Q: A glutamate on one helix of a bacterial DUF1844 domain-containing protein sits where the first and second heavy-chain loops of a designed antibody Fv meet it.

The target sequence is: MAEAPPSTVSFTAFVLSLAQAAAVHFGDRPDSSTGQKTTDLDAARQMIDTLAMIDEKIRGNLIIQERQLIEQLLYELRMKYVEMTQR

The starting design is: VH: EVQLVESGGGLVRPGRSLRLSCTVSGFDFEFLWISWVRQAPGKGLEWISFIRNFLSDETKEYAASVKGRFTISRDDSKNIAYLQMNSLKTEDTAVYYCTRLIPGPGSGPNFYGMDVWGQGTTVTVSS VL: DIQMTQSPSSLSASVGDRVTITCRTSQDSDNYQAWYQQKPGKAPKLLIFDNKPYDTGVPSRFSGSGSGTVFTLTISSLQPEDFAAYYCQQNYGGIITFGQGTRLEIK

Computed backbone of the complex, before any changes:
Amino acid sequence: MAEAPPSTVSFTAFVLSLAQAAAVHFGDRPDSSTGQKTTDLDAARQMIDTLAMIDEKIRGNLIIQERQLIEQLLYELRMKYVEMTQR
Amino acid sequence: EVQLVESGGGLVRPGRSLRLSCTVSGFDFEFLWISWVRQAPGKGLEWISFIRNFLSDETKEYAASVKGRFTISRDDSKNIAYLQMNSLKTEDTAVYYCTRLIPGPGSGPNFYGMDVWGQGTTVTVSS
Amino acid sequence: DIQMTQSPSSLSASVGDRVTITCRTSQDSDNYQAWYQQKPGKAPKLLIFDNKPYDTGVPSRFSGSGSGTVFTLTISSLQPEDFAAYYCQQNYGGIITFGQGTRLEIK
Repeated sequence: MAEAPPSTVSFTAFVLSLAQAAAVHFGDRPDSSTGQKTTDLDAARQMIDTLAMIDEKIRGNLIIQERQLIEQLLYELRMKYVEMTQR
Repeated sequence: EVQLVESGGGLVRPGRSLRLSCTVSGFDFEFLWISWVRQAPGKGLEWISFIRNFLSDETKEYAASVKGRFTISRDDSKNIAYLQMNSLKTEDTAVYYCTRLIPGPGSGPNFYGMDVWGQGTTVTVSS
Repeated sequence: DIQMTQSPSSLSASVGDRVTITCRTSQDSDNYQAWYQQKPGKAPKLLIFDNKPYDTGVPSRFSGSGSGTVFTLTISSLQPEDFAAYYCQQNYGGIITFGQGTRLEIK
């Protein structure tokens, strides 16, 4: 853990990449390839469901900070999704 | 992993302003929740403010002791959180810590912890 | 609003002693409490979160317990590195409150 490779691949970086994809699909961030902000709530839900599936599959294999990060992200993304579907 | 470094402390006269910065290194700052806690000389810890991330529209909370005088903010493009302190009083003299705020377990809305702390920056308000 | 009282405010103890620090609130909480350890000249560290050790780096001699309005931190066999200040933390309605602290000193 103390000797992890620099930031090219890590569980935290992977989880954050899914959260970034969800943020793009919520329209909060521009798509990196087009530079445009669009809203696609179905795609946002897919990112959330992907995070939830990963959380379930890896249960018990995370250090505390990784666990806290994925739990925070799932909470926030789910609340955002509900808000966006309610207008 | 996540590291927090405070800056901007110093000596300032009462009634003046000061802006503290919390520079965050590690992973994507835009997803972190940030809190400020202060500790007056020889005293205990006092929570000051927190700011959530863009997903919750940067929801902010303030302790009653600073509400209306202090403003928390963030610049996600620079990985910095700020505490703007206006109308400073001698009782604002403290070491100010920047912290990572985390939610409690489950879906309960209002339990928080602070699991990563900076080393603090000292603010002295004196004539 | 919420009053929090941490006791004792100061305690002298010997290595090997069992130490109990209590935090009382004026209103019932959600049974979640955090405890922080602060050594002189250092930033606080999260020790107990949700009444459990925060991570595997927290020695097993530290435990949290309690519910409602009374929460305790127990150190079952005090070690030299445990002499520090300890703070409980609660939150109510989005507002975070610390106890006033307990200074644990070597006898």

How do they fit together?

A: Nothing here rests on a binding measurement, as every structure and outcome is a prediction. Numbering runs sequentially along each chain, with no antibody scheme. The glutamate is target E76, hydrogen-bonded to heavy-chain W33 and N53. Nearby, heavy-chain F31 lies among target L16, A19, Q20 and L73. CDR-H3 meets target Q68 and Q72, while CDR-L2 covers target I64. Each step alters the best design so far, the parent.

Q: What happens with heavy-chain D28W and S56V?

A: D28, in CDR-H1, touches target L16 and hydrogen-bonds to Q20, while S56, in CDR-H2, has no lasting contact. The pair comes out behind in the prediction and is dropped. No reliable pose emerges. Tryptophan may be too bulky there, but the changes cannot be separated.

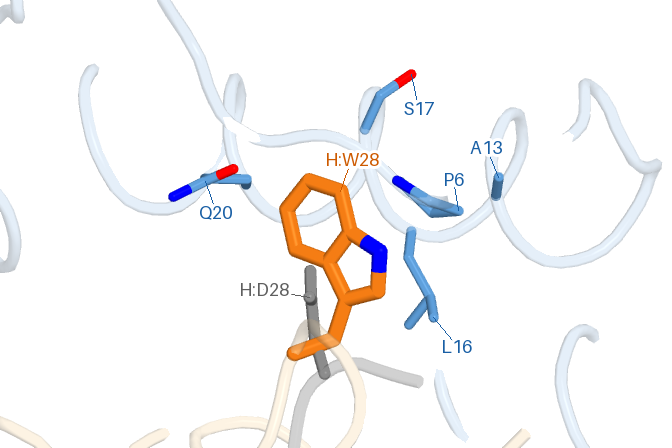
Heavy-chain D28W is shown with the old side chain gray, the new one orange, and target residues, including L16 and Q20, blue. Only one of the repeated predictions is pictured each time, with dashes for its possible hydrogen bonds; the discussion ignores those that don't recur across predictions.

Q: And heavy-chain L55K with P103D?

A: L55, in CDR-H2, rests against target E76 and L77, and P103, in CDR-H3, against target Q72. This step is predicted to be strongly deleterious. The binder cannot be placed with confidence, perhaps because charged groups are costly to bury where nonpolar side chains sat.

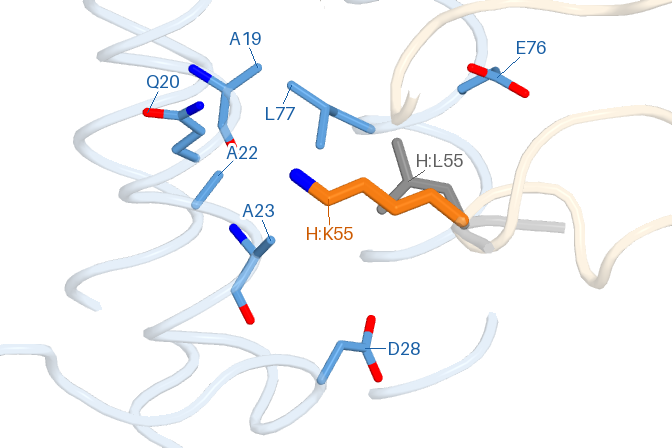
Heavy-chain L55K is overlaid on the parent's pose near target A23, E76 and L77.

Q: What about heavy-chain W33S and P105V?

A: W33, in CDR-H1, lies against target Q72 and E76 and hydrogen-bonds to the latter. P105, in CDR-H3, has no consistent partner. The variant falls far behind in the prediction, and its pose is uncertain. Losing the indole's broad face and hydrogen bond is a plausible cause, though W33S is not tested alone.

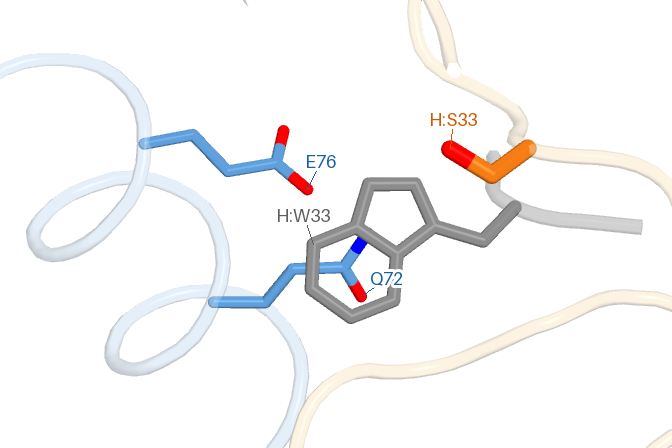
Heavy-chain W33S appears beside target Q72 and E76.

Q: How do heavy-chain S56Q and L101E fare?

A: S56 has no stable contact, and L101, in CDR-H3, only grazes target Q72. Together the changes are predicted to be highly deleterious, so the starting design remains the parent. There is no dependable pose to explain why, although a charge at the base of CDR-H3 might unsettle the loop.

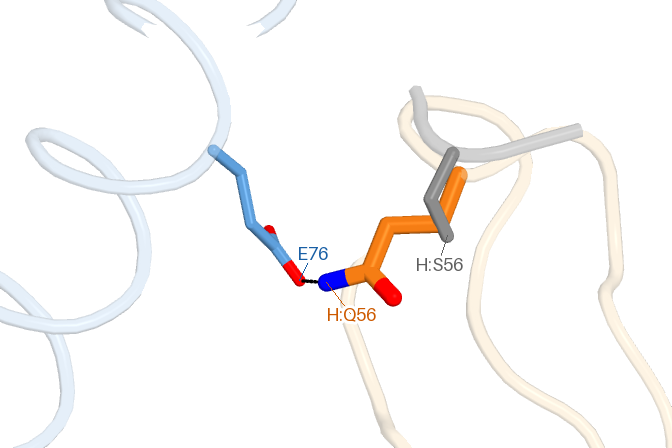
Heavy-chain S56Q is drawn with target E76.

Q: Suppose heavy-chain P105V comes with light-chain K52E?

A: Neither the proline nor the CDR-L2 lysine steadily touches the target. This pair is predicted to be beneficial, and both changes enter the parent. V105 now rests on target R67 and Q68, while light-chain E52 finds no regular partner. The valine's packing may help, as may a negative charge in the region of target R67. The result also points toward W33S as the trouble in the earlier pairing.

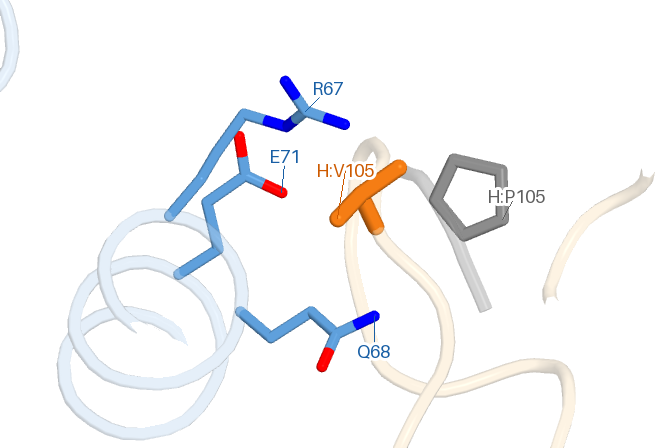
Heavy-chain P105V is shown with target R67, Q68 and E71.

Q: What does heavy-chain S107A do?

A: This CDR-H3 serine makes no sustained contact. The change is predicted to be neutral and is not kept. Alanine does not engage the target either, so the hydroxyl seems to matter little.

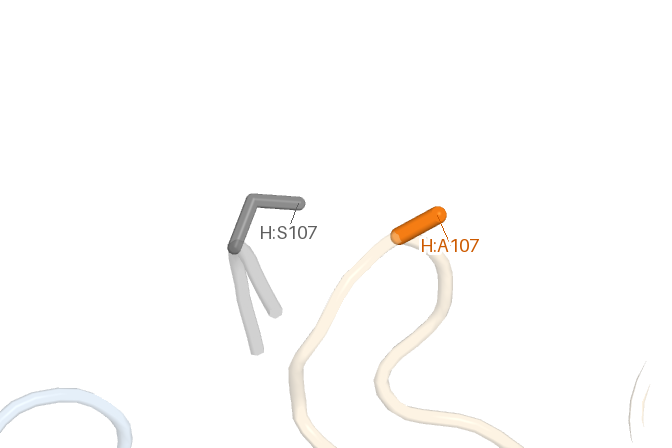
Heavy-chain S107A is shown with the parent overlaid on the new pose and no target residue near enough to draw.

Q: And heavy-chain P109R?

A: In the parent, this CDR-H3 proline leans on target Y75. Arginine comes out ahead in the prediction and is carried forward. It has no steady target contact itself, but light-chain D55 gains a hydrogen bond to target Q65. The benefit may be indirect, with the loop settling differently once the proline is gone.

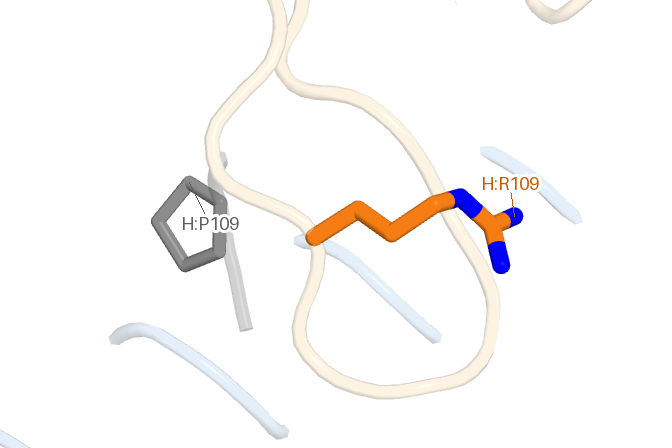
Heavy-chain P109R is shown with the parent superposed on the new pose and no target residue within drawing range.

Q: What follows from heavy-chain D28S and D57N?

A: D28 touches target L16 and hydrogen-bonds to Q20, while D57, in CDR-H2, sits near the like charge of target E83. The prediction is about level, so the parent stays. S28 keeps the L16 contact, heavy-chain E30 takes over bonding to Q20, and N57 has no firm contact. The heavy-chain F31 backbone gains a bond to target Q72, but bonds from the heavy-chain G106 backbone to target E71 and from light-chain D55 to target Q65 disappear. Gains and losses may cancel.

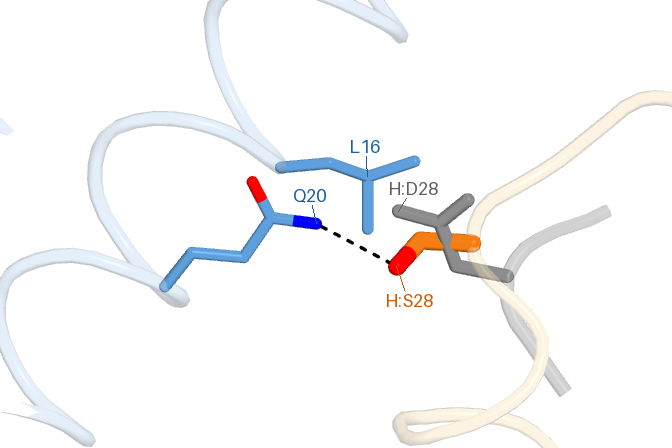
Heavy-chain D28S appears with target L16 and Q20.

Q: How about heavy-chain G106V?

A: G106, in CDR-H3, makes that backbone hydrogen bond to target E71. Valine is predicted to be deleterious and is discarded. The bond goes, and neighbouring V105 comes away from target Q68 and E71, although light-chain F49 picks up Q68. Glycine probably permits a loop shape that a branched residue resists.

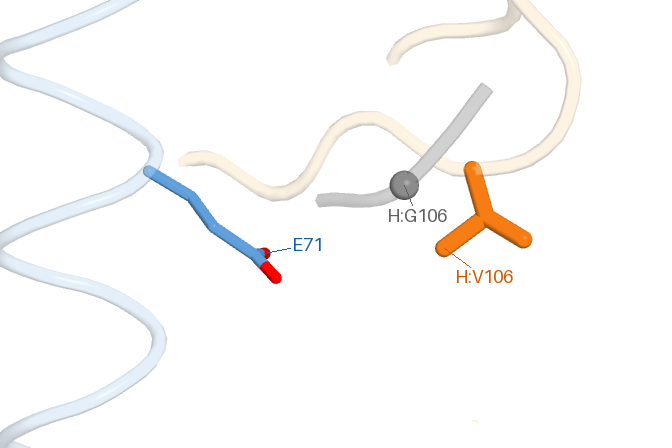
Heavy-chain G106V is drawn beside target E71.

Q: What if heavy-chain D28S is paired with I102K?

A: D28 meets target L16 and Q20 as before, and I102, in CDR-H3, rests on target Q68. The variant comes out behind in the prediction. K102 still touches Q68 and adds a hydrogen bond to target Q72, while S28 keeps L16 and heavy-chain E30 again bonds to Q20. However, heavy-chain V105 loses Q68, and G106 loses its bond to target E71. Since D28S was part of a neutral pair, the lysine is the likelier cause, perhaps by shifting the loop.

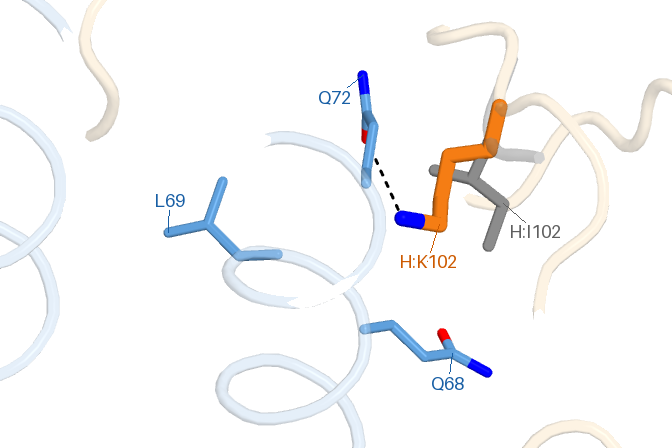
Heavy-chain I102K is shown among target Q68, L69 and Q72.

Q: What comes of heavy-chain S56M?

A: The serine still has no regular target partner. Methionine is predicted to be beneficial and joins the parent. It reaches target E76, though light-chain D55 loses its bond to target Q65. A long, flexible, nonpolar side chain can plausibly lie along the glutamate's carbon stem. The earlier valine and glutamine came with other changes, so their own effects are unknown.

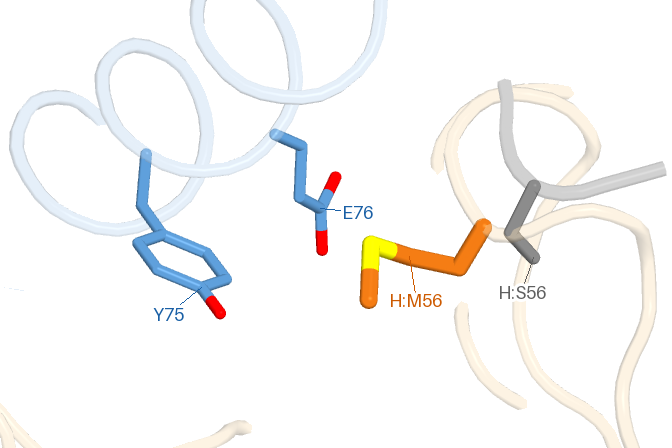
Heavy-chain S56M appears next to target Y75 and E76.

Q: And heavy-chain F31L with N53Y?

A: F31, in CDR-H1, nestles among target L16, A19, Q20 and L73, and N53, in CDR-H2, hydrogen-bonds to target E76. The prediction puts this pair far behind, with no trustworthy pose. Leucine may underfill the nonpolar patch, tyrosine may crowd the glutamate, or both.

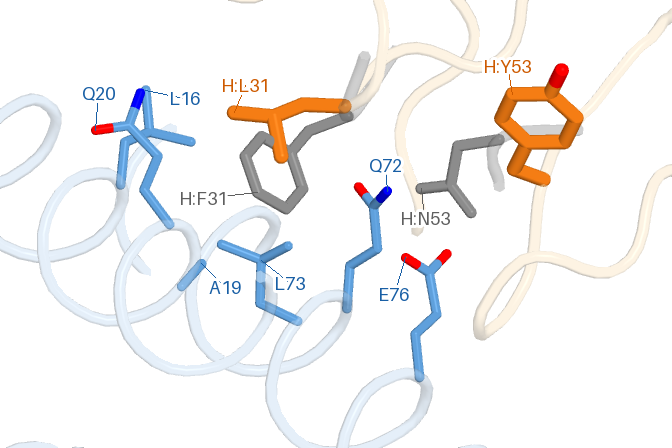
Heavy-chain F31L and N53Y are overlaid on the parent's pose near target L16, A19, Q20, L73 and E76.

Q: What about heavy-chain F54W and G106S?

A: F54, in CDR-H2, covers target A23 and D28, and the G106 backbone bonds to target E71. The step is predicted to be strongly deleterious. W54 keeps the same partners, but S106 loses the bond. Heavy-chain V105 trades target Q68 for Y75, heavy-chain D76 loses a salt bridge to target R29, and the heavy-chain F31 backbone gains a bond to target Q72. The resemblance to G106V suggests that glycine matters, though the larger ring may contribute.

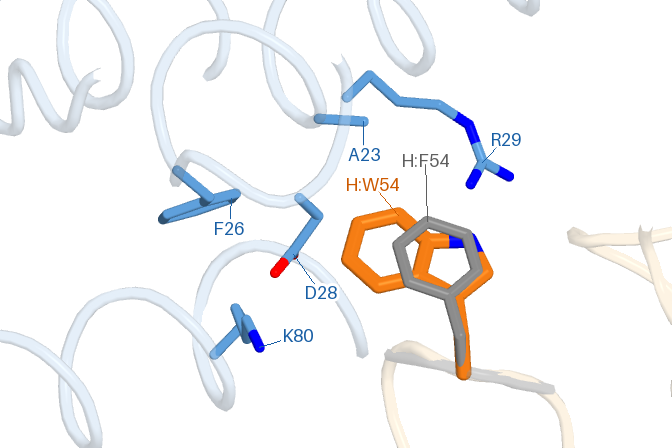
Heavy-chain F54W is drawn with target residues including A23, D28 and R29.

Q: How do heavy-chain P103M and light-chain Y32K do?

A: P103 touches target Q72, while Y32, in CDR-L1, has no persistent contact. They come out ahead in the prediction, and both are kept. M103 lies against target Q72 and Y75, and its backbone hydrogen-bonds to Q68 and Q72. K32 remains unengaged. Heavy-chain V105 gains contact with Y75, heavy-chain N110 hydrogen-bonds to it, and light-chain E52 reaches target I64. Meanwhile heavy-chain D76, V105 and G106 lose their links to target R29, Q68 and E71, respectively, so the glycine's bond appears dispensable. Replacing proline frees a backbone NH, and methionine offers nonpolar reach that the earlier aspartate lacks. That probably helps, but the light-chain change may share the credit.

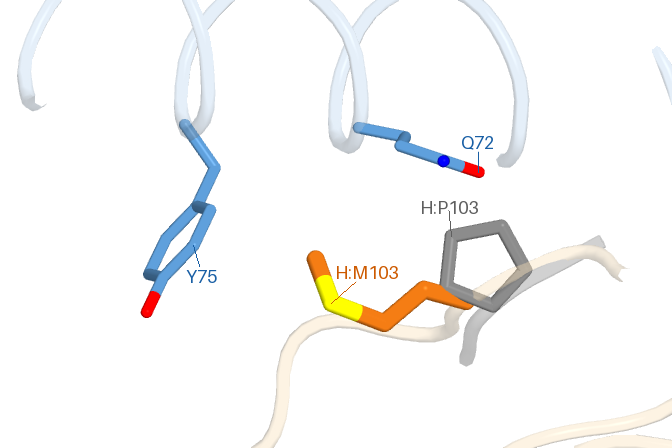
Heavy-chain P103M is shown with target Q72 and Y75.

Q: What does light-chain E52D do?

A: E52 now touches target I64 and forms a salt bridge with R67. Shortening it is predicted to be neutral, and the parent keeps glutamate. Aspartate only brushes I64 and lacks the bridge, which suggests that these contacts add little.

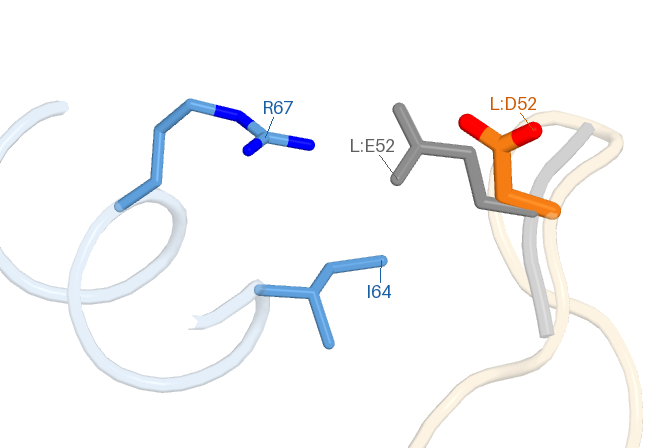
Light-chain E52D appears beside target I64 and R67.

Q: And heavy-chain F27L?

A: F27, in CDR-H1, rests on target L16. The variant comes out roughly even in the prediction and is not adopted. Leucine makes the same contact, so a nonpolar side chain seems sufficient without a ring.

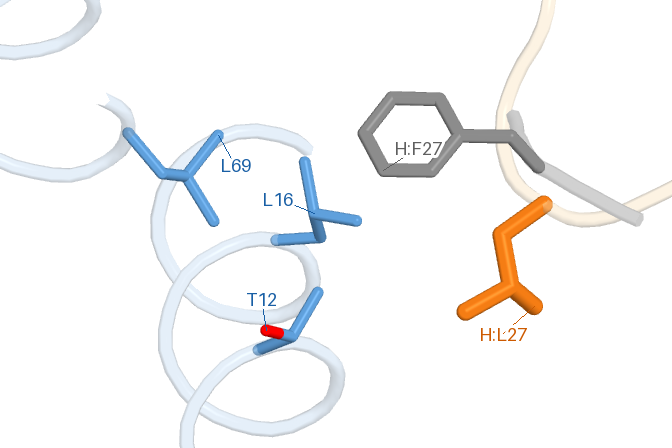
Heavy-chain F27L is drawn with target T12, L16 and L69.

Q: What happens with heavy-chain M56Y?

A: M56 lies along target E76. Tyrosine is predicted to be deleterious, so methionine stays. Y56 also touches E76, and heavy-chain D76 regains its salt bridge to target R29, but heavy-chain W33 loses its packing against E76. The rigid ring may compete with the tryptophan for room.

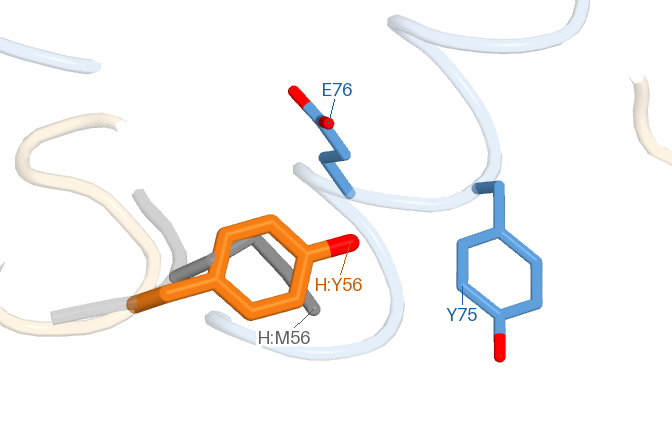
Heavy-chain M56Y is shown near target Y75 and E76.

Q: Which design is best overall?

A: The one carrying heavy-chain S56M, P103M, P105V and P109R with light-chain Y32K and K52E. It comes out far ahead of the start in the prediction, with a confidently modelled interface.

Its sequence is: VH: EVQLVESGGGLVRPGRSLRLSCTVSGFDFEFLWISWVRQAPGKGLEWISFIRNFLMDETKEYAASVKGRFTISRDDSKNIAYLQMNSLKTEDTAVYYCTRLIMGVGSGRNFYGMDVWGQGTTVTVSS VL: DIQMTQSPSSLSASVGDRVTITCRTSQDSDNKQAWYQQKPGKAPKLLIFDNEPYDTGVPSRFSGSGSGTVFTLTISSLQPEDFAAYYCQQNYGGIITFGQGTRLEIK

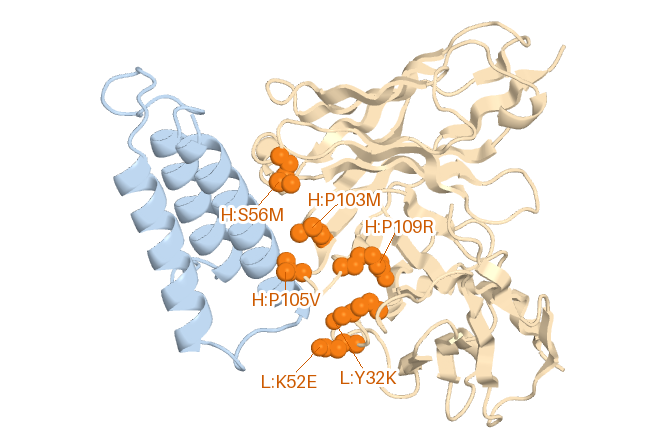
The whole final complex is shown with the target pale blue, the binder pale orange, and side chains that differ from the start as orange spheres.

Q: So what does this target want from a binder?

A: The predictions favor nonpolar side chains laid across its helices, supported by hydrogen bonds. On the heavy chain, that means aromatic F31 in the patch around target L16 and L73, F54 over target A23, and L55 by target L77. Around target E76, they favor the hydrogen-bond donors W33 and N53, with flexible methionine over tyrosine at heavy-chain position 56. In CDR-H3, they favor M103 and V105 against target E71, Q72 and Y75, I102 on target Q68, glycine at 106, and arginine over proline at 109. The light chain covers target I64 through Y54 and E52, where either acid serves.

They disfavor charges at heavy-chain 55 and 101 to 103, smaller residues at 31 and 33, and larger rings at 28, 53 and 54, although all of that evidence comes from paired changes. An added contact is no assurance of better predicted binding, especially when it disturbs the packing of a neighbour.